# Mutations in a nanobody directed at a Trm112p-like protein

The target is a Trm112p-like protein from Bacteroidota: MKKDLINKLCCPFDKNELELQIFAEDLSEDIREGILICPSCKRYYPIIHGIPIMSPDEYREKELELPIINRWKNQLKTSTVENFRVIEK

The starting nanobody, numbered sequentially along its chain, is: QVQLVESGGGLVQPRGSLRLSCAASGFSISYNYMSWYRQAPGKEREMVSTISSSGRSTNYSDSVKGRFTISRDNAKNTVYLHMNSLKPEDTAVYYCNANLLSGDPWGQGTQVTVSS

Predicted structure:
């Protein structure tokens, strides 16, 4: 994912601007892993293999995403996730 | 290592003005909402202002609305707080923070003192 793509993205639920936290980049400084977060509704959209998963909740499968989210637990240590949302500890 | 360094505080007279700066290192602010907080002695830290990653959306606490202006310069990795019409009640240590999911440490802050 190109870093300036965030300027073209919004939360698909409430249209607000997203925050981005980058966990991994490739040699071209393109995003391989990261998380997009809506600061209003707290929904998160993971970036996996350079692709943001921005589908509606009913088209996402929690059990397919959880192993990847668990890999990021050190990067998420001030928060937990529930129902595709970030919950602040 | 993530670091936030606040500066620009000082002693000012009532109705005076100050500009605070927050220099970030170890991450790019370009992708995050950035916030200013303040803490007076014996009180909890409170949010003062927030700015979106693009700078197009800003929010202010009621106590500072109309007097303070938040801005950002993503190229300099820096956030600003322009404070006008300062009151003794604005006396506090001011901090910036991105509220990163991994946690970003609080800096030492910058002291703002408005004489009475």
């Amino acid at each position: 994912m190109k870093k300036d793509l965030i300027n073209k993205l919004c939360c698909p639920f409430d249209k607000n601007e997203l925050e981005l936290q980058i966990f991994a980049e490739d040699l071209s400084e393109d995003i391989r892993e990261g998380i997009l977060i809506c600061p209003s509704c707290k929904r998160y959209y993971p970036i996996i293999h350079g692709i943001p998963i921005m589908s509606p909740d009913e088209y996402r499968e929690k059990e397919l995403e959880l192993p990847i989210i668990n890999r990021w637990k050190n990067q998420l240590k001030t928060s937990t996730v529930e129902n595709f949302r970030v919950i602040e500890k | 290592q993530v670091q936030l360094v606040e500066s620009g505080g000082g002693l000012v007279q009532p109705r005076g003005s100050l500009r605070l700066s927050c220099a970030a290192s170890g991450f790019s602010i370009s992708y995050n909402y950035m916030s200013w907080y303040r803490q007076a002695p014996g009180k909890e830290r409170e949010m003062v202002s927030t700015i979106s990653s693009s700078g197009r959306s800003t929010n202010y606490s009621d106590s500072v609305k109309g007097r303070f202006t938040i801005s950002r310069d993503n190229a300099k990795n820096t956030v600003y707080l322009h404070m006008n019409s300062l009151k003794p009640e604005d006396t506090a240590v001011y901090y910036c923070n991105a509220n990163l999911l991994s946690g970003d440490p609080w800096g030492q802050g910058t002291q703002v003192t408005v004489s009475s």

All structures and effects on binding described here are computed, not measured.

1. The starting nanobody is the first reference, the best design so far. Mutating its asparagine 32 to glutamate, tyrosine 33 to valine and leucine 100 to serine is predicted to diminish binding. In the reference, Tyr33 of CDR1 rests against target Glu17, Glu19 and Pro39, Asn32 grazes Glu19 through Gln21, and the backbone of Leu100 in CDR3 hydrogen-bonds to Thr78. The variant has no reliable pose. Losing the ring or placing an acid near Glu19 could be responsible, but the effects cannot be separated.

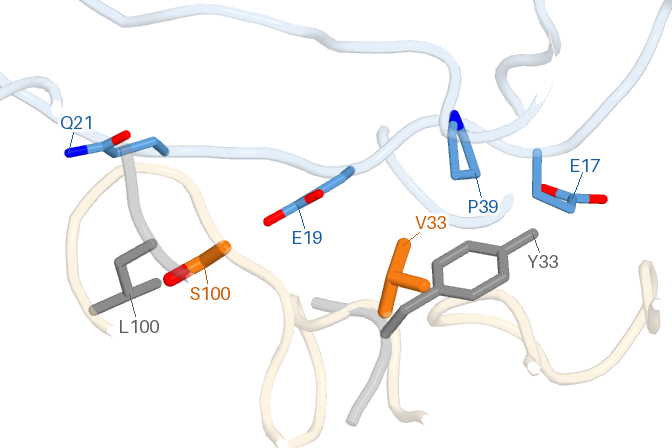
Tyrosine 33 to valine and leucine 100 to serine near target Glu17, Glu19, Gln21 and Pro39, with old side chains gray, new ones orange and target residues blue. In every panel, a dashed line is a polar contact in that particular model; the text goes by what most predictions agree on, which may be fewer bonds.

2. With tyrosine 33 changed to tryptophan and asparagine 99 to lysine, predicted binding is about the same. Trp33 covers the same target residues as tyrosine and adds a hydrogen bond from its backbone to Glu19. Whereas Asn99 in CDR3 only brushes target Gln21, Lys99 bonds to it through the backbone and forms a salt bridge with Glu88. These additions bring no clear benefit, and neither mutation is kept.

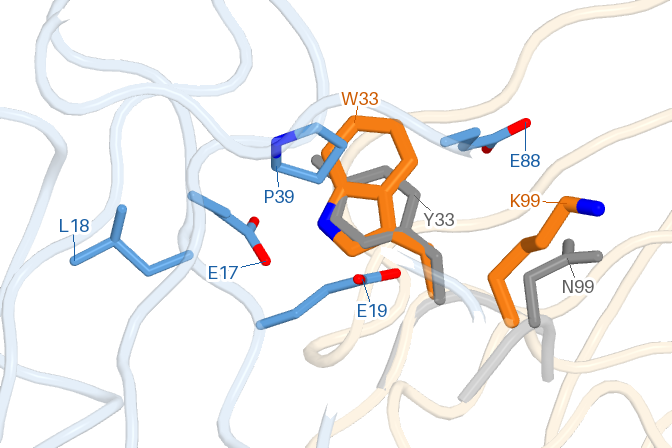
Tyrosine 33 to tryptophan and asparagine 99 to lysine, with target Glu17, Glu19, Pro39 and Glu88.

3. A design carrying arginine 56 to threonine and leucine 101 to methionine comes out behind in the prediction. Arg56 in CDR2 lies at the fringe of target Glu17, while Leu101 nestles against Gln21, Ile37 and Leu76 and makes backbone hydrogen bonds to Gln21, Lys77 and Thr78. The variant cannot be placed with confidence. Flexible methionine may fit less well than leucine, though the lost positive charge may also matter.

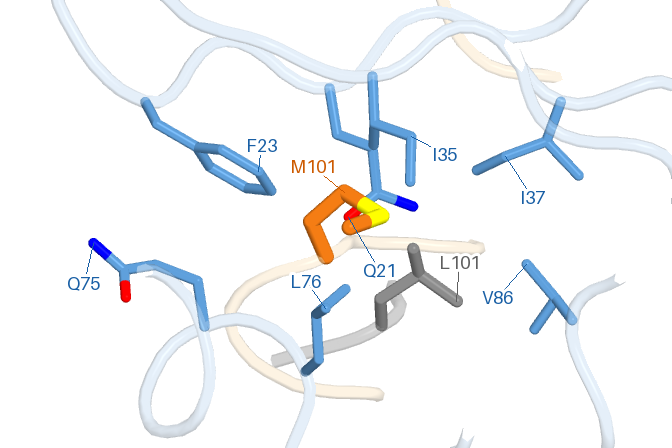
Leucine 101 to methionine, overlaid on the reference pose beside target Gln21, Ile37 and Leu76.

4. Asparagine 99 to lysine alone leaves predicted binding essentially unchanged. The salt bridge to target Glu88 returns, and binder Ser53 gains a hydrogen bond to the Leu18 backbone. However, binder Tyr31 and Ser102 lose their packing against Lys3 and Gln75, respectively, which may offset the gains. The reference stands.

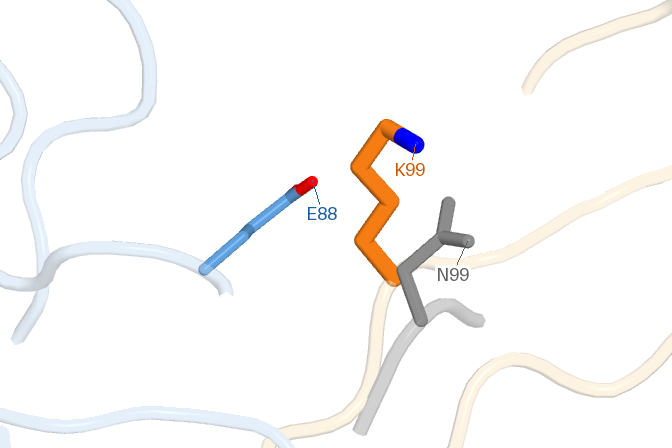
Asparagine 99 to lysine, with target Glu88.

5. Tyrosine 33 to tryptophan, serine 54 to arginine and serine 57 to threonine together are predicted to boost binding. Trp33 retains the old packing and adds hydrogen bonds with the target's Glu17 backbone and Glu19. In CDR2, Ser54 only hydrogen-bonds to Glu17, whereas Arg54 lies along Asn7 and Glu17 and bonds to both. Thr57 just reaches Asn16. The backbones of binder Ser53 and Arg56 also engage Glu17, although contacts with Lys3, Gln21 and Gln75 are lost elsewhere. A fuller grip around Glu17 plausibly explains the gain, and all three mutations enter the new reference.

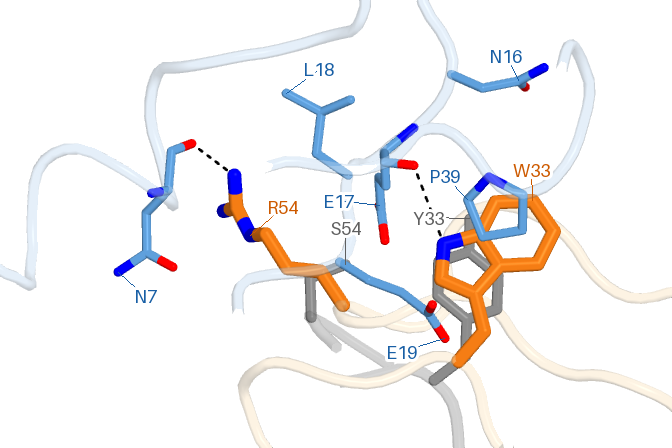
Tyrosine 33 to tryptophan and serine 54 to arginine, with target Asn7, Glu17, Glu19 and Pro39.

6. When arginine 54 is changed to glycine, leucine 101 to serine and serine 102 to lysine, the modelled interaction gets weaker. No dependable pose emerges. Glycine removes the side chain that spans target Asn7 and Glu17, a possible cause. In this reference Leu101 has no persistent contact and Ser102 only skims Gln75 and Lys77, so their share is unclear.

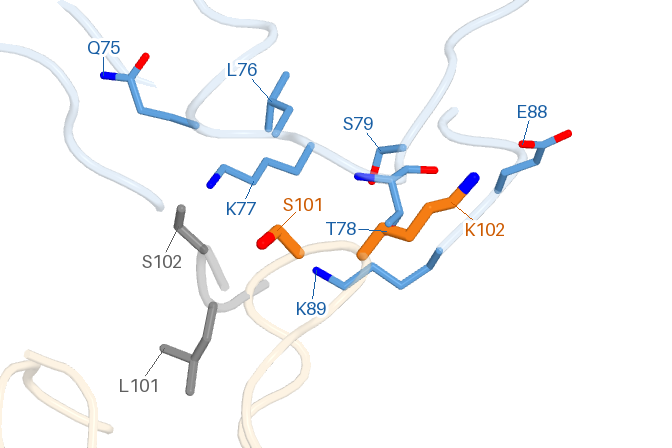
Leucine 101 to serine and serine 102 to lysine, overlaid on the reference pose near target Gln75, Leu76, Lys77 and Thr78.

7. Asparagine 32 to tyrosine is predicted to diminish binding sharply. Asn32 makes only glancing contact with target Glu19, yet the variant has no credible pose. The position lies between the binder's contact residues Tyr31 and Trp33, so a bulky ring may disturb the shape of CDR1.

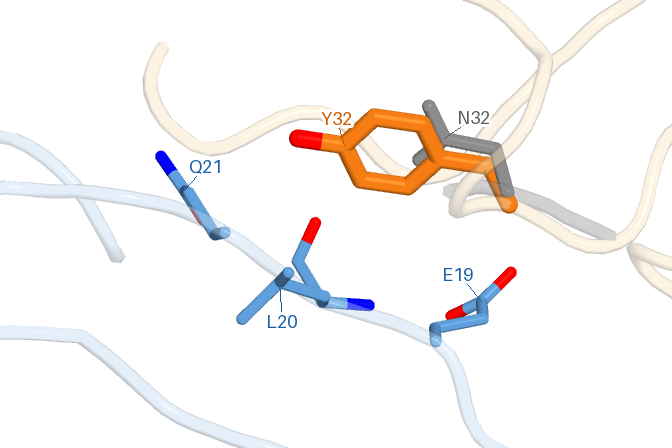
Asparagine 32 to tyrosine, overlaid on the reference pose beside target Glu19, Leu20 and Gln21.

8. Changing glycine 103 to serine makes little difference to the prediction. This CDR3 position goes from no regular contact to a light touch on target Thr78, and binder Ser102 regains its packing on Gln75. The small side chain seems tolerated, but it is not adopted.

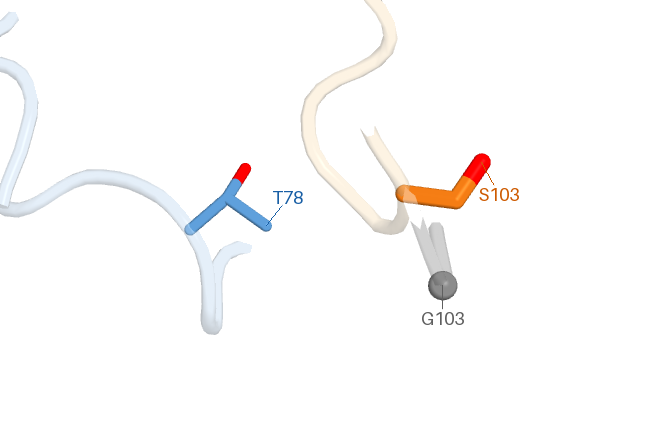
Glycine 103 to serine, with target Thr78.

9. The combination of serine 28 to threonine and asparagine 32 to tyrosine comes out far behind in the prediction. Ser28 in CDR1 has no lasting target contact, and the variant's placement is uncertain. Tyr32 alone is enough for a large loss in design 7, and Thr28 does not rescue it.

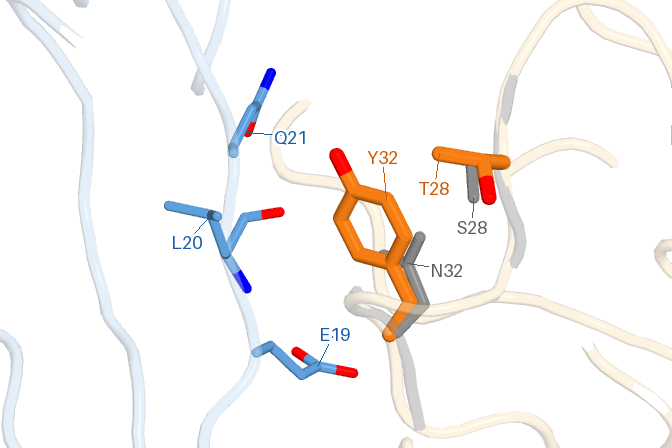
Serine 28 to threonine and asparagine 32 to tyrosine, overlaid on the reference pose with target Glu19, Leu20 and Gln21.

10. With serine 53 mutated to tyrosine, the modelled interaction gets much weaker. Ser53 bonds to target Glu17 through its backbone and to the Leu18 backbone through its hydroxyl. The variant yields no trustworthy pose. Tyrosine also has a hydroxyl, but carries it beyond a ring that is probably too large for this close approach.

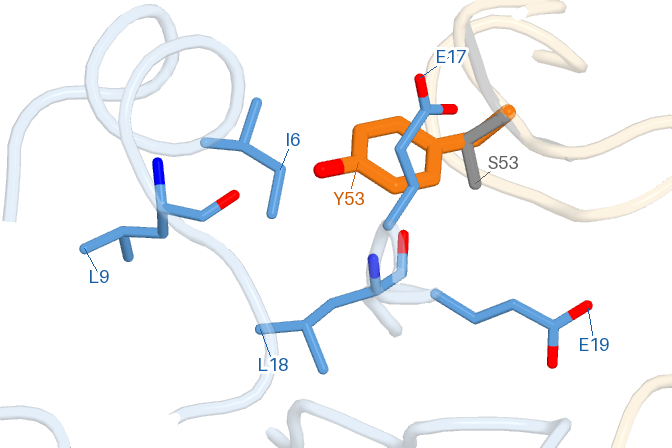
Serine 53 to tyrosine, overlaid on the reference pose near target Glu17, Leu18 and Glu19.

11. Asparagine 99 to lysine, paired with glycine 103 to serine, comes out ahead in the prediction. Neither original residue holds a steady contact. Lys99 now packs against target Glu88 and pairs with its charge, Ser103 brushes Thr78, and the backbone of binder Leu101 recovers its bond to Gln21. Each mutation was neutral alone, although lysine was tested on the starting sequence, so the credit cannot be assigned. Both join the reference.

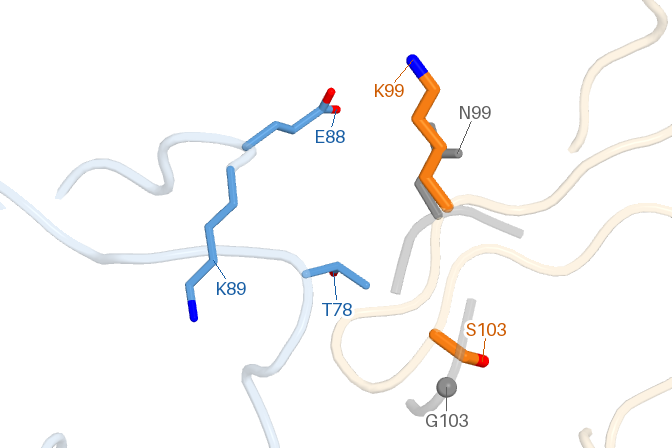
Asparagine 99 to lysine and glycine 103 to serine, with target Thr78, Glu88 and Lys89.

12. Serine 53 to threonine is predicted to boost binding. The hydrogen bonds to target Glu17 and the Leu18 backbone persist, so the contacts do not explain the gain. Unlike tyrosine, threonine keeps its hydroxyl close to the main chain, and its methyl group may steady the loop. This design becomes the reference.

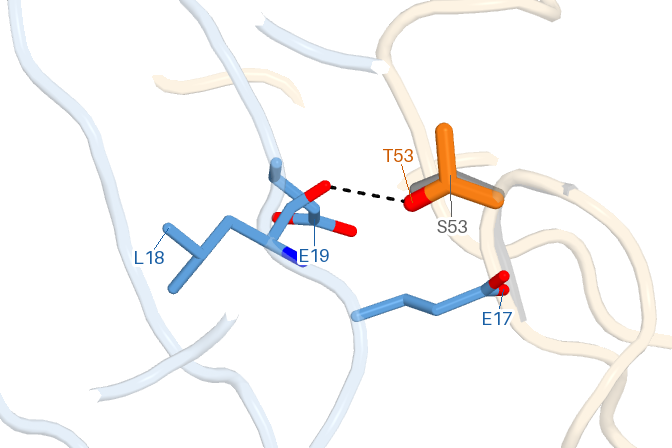
Serine 53 to threonine, with target Glu17, Leu18 and Glu19.

13. Mutating both leucine 101 and aspartate 104 to isoleucine makes the modelled interaction weaker. In this reference Leu101 again sits against target Gln21, Ile37 and Leu76, with backbone bonds to Lys77 and Thr78. Ile101 gives these up and merely grazes Glu19, while position 104 loses its faint contact with Thr78. Binder Leu100 picks up Pro39 and Glu88, but Tyr31 leaves Ile22. Isoleucine branches nearer the backbone and may fit poorly at 101, though that mutation is not isolated.

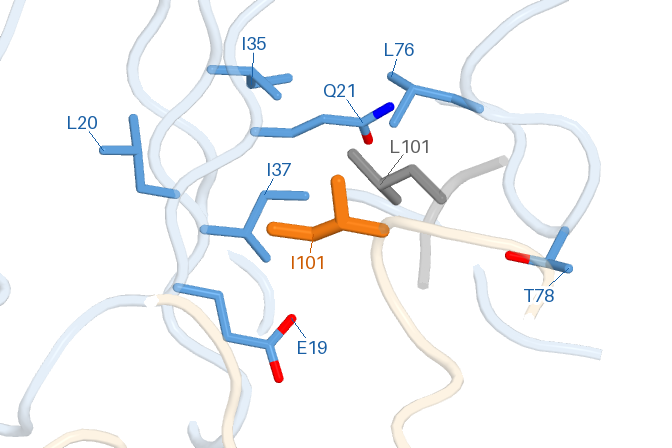
Leucine 101 to isoleucine, with target Glu19, Gln21, Ile37, Leu76 and Thr78.

14. Predicted binding holds level with aspartate 104 to asparagine. Either CDR3 side chain makes only marginal contact with target Thr78, suggesting that the charge matters little. The reference keeps Asp104.

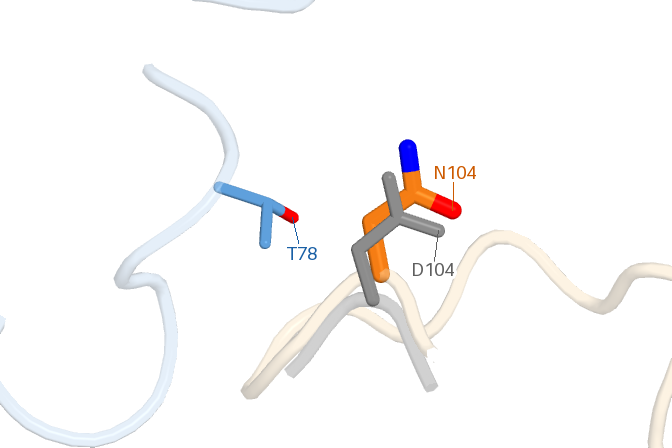
Aspartate 104 to asparagine, with target Thr78.

15. Reverting serine 103 to glycine has no clear effect on the prediction. Both residues lightly touch target Thr78. Serine therefore appears dispensable, which points toward Lys99 as the more useful mutation of design 11. Ser103 nevertheless stays in the reference.

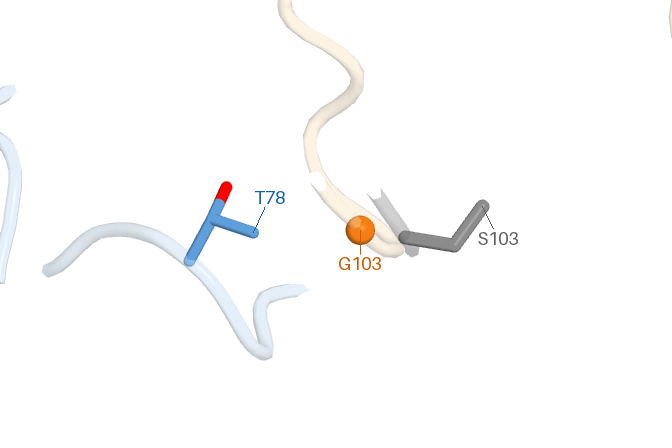
Serine 103 to glycine, with target Thr78.

16. Tryptophan 33 to glutamine is predicted to diminish binding greatly. Gln33 keeps the contacts with target Glu19 and Pro39, but loses the packing on Asn16 and Glu17 and the bond to the Glu17 backbone. Binder Thr53 also loses its bond to Leu18 and leans on Glu19. The broad aromatic ring appears to cover this surface, and support CDR2, in a way that a slender amide cannot.

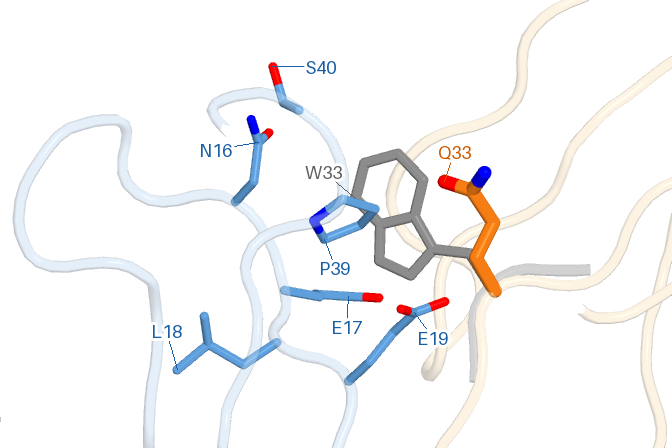
Tryptophan 33 to glutamine, with target Asn16, Glu17, Glu19 and Pro39.

17. The design with asparagine 32 mutated to leucine falls far behind in the prediction. No convincing pose is found, and the slight contact of Asn32 with target Glu19 does not account for this. Leucine is close to asparagine in size, so bulk alone is an unlikely explanation here. The polar amide may help organize CDR1.

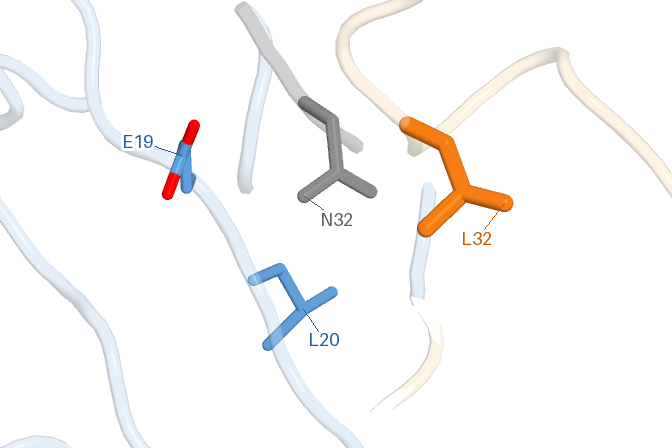
Asparagine 32 to leucine, overlaid on the reference pose beside target Glu19 and Leu20.

18. On changing arginine 54 to isoleucine, the modelled interaction gets weaker. Ile54 still packs on target Asn7 and Glu17 and keeps its backbone bond to Glu17. It cannot reproduce the salt bridge to Glu17 or the hydrogen bond to the Ile6 backbone that Arg54 makes in this reference, and binder Gly55 also loses its bond to Glu17. Arginine's charged tip thus seems to contribute more than packing alone provides.

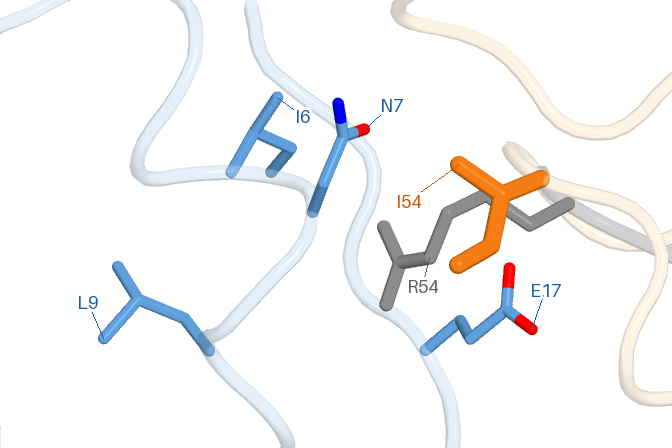
Arginine 54 to isoleucine, with target Ile6, Asn7, Leu9 and Glu17.

Design 12 is the best overall, with a confidently modelled interface and far stronger predicted binding than the starting nanobody. It carries Trp33, Thr53, Arg54, Thr57, Lys99 and Ser103.

Its sequence is: QVQLVESGGGLVQPRGSLRLSCAASGFSISYNWMSWYRQAPGKEREMVSTISTRGRTTNYSDSVKGRFTISRDNAKNTVYLHMNSLKPEDTAVYYCNAKLLSSDPWGQGTQVTVSS

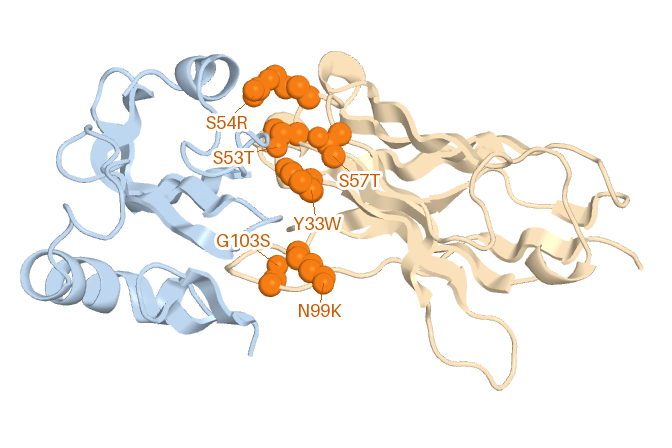
The final complex, with the target pale blue, the binder pale orange and the side chains that differ from the start as orange spheres.

The predictions favor a binder that surrounds target Glu17 with hydrogen bonds from CDR2, using Ser52, the backbone of residues 53 to 56 and a positively charged arginine at 54. Position 53 suits a small hydroxyl side chain directed at the Leu18 backbone, preferably threonine. In CDR1, they favor a broad aromatic residue at 33 over target Asn16, Glu17, Glu19 and Pro39, with Asn32 retained and Tyr31 lying against Ile6, Leu20 and Ile22. In CDR3, the preferred design has Lys99 beside target Glu88 and Leu101 against Gln21, Ile37 and Leu76, with backbone bonds to Lys77 and Thr78.

Binder positions 103 and 104 tolerate the conservative changes tried. The predictions argue against tyrosine or leucine at 32, glutamine at 33, tyrosine at 53 and isoleucine at 54. Replacing Leu101 also looks unfavorable, although it was only tested alongside other mutations.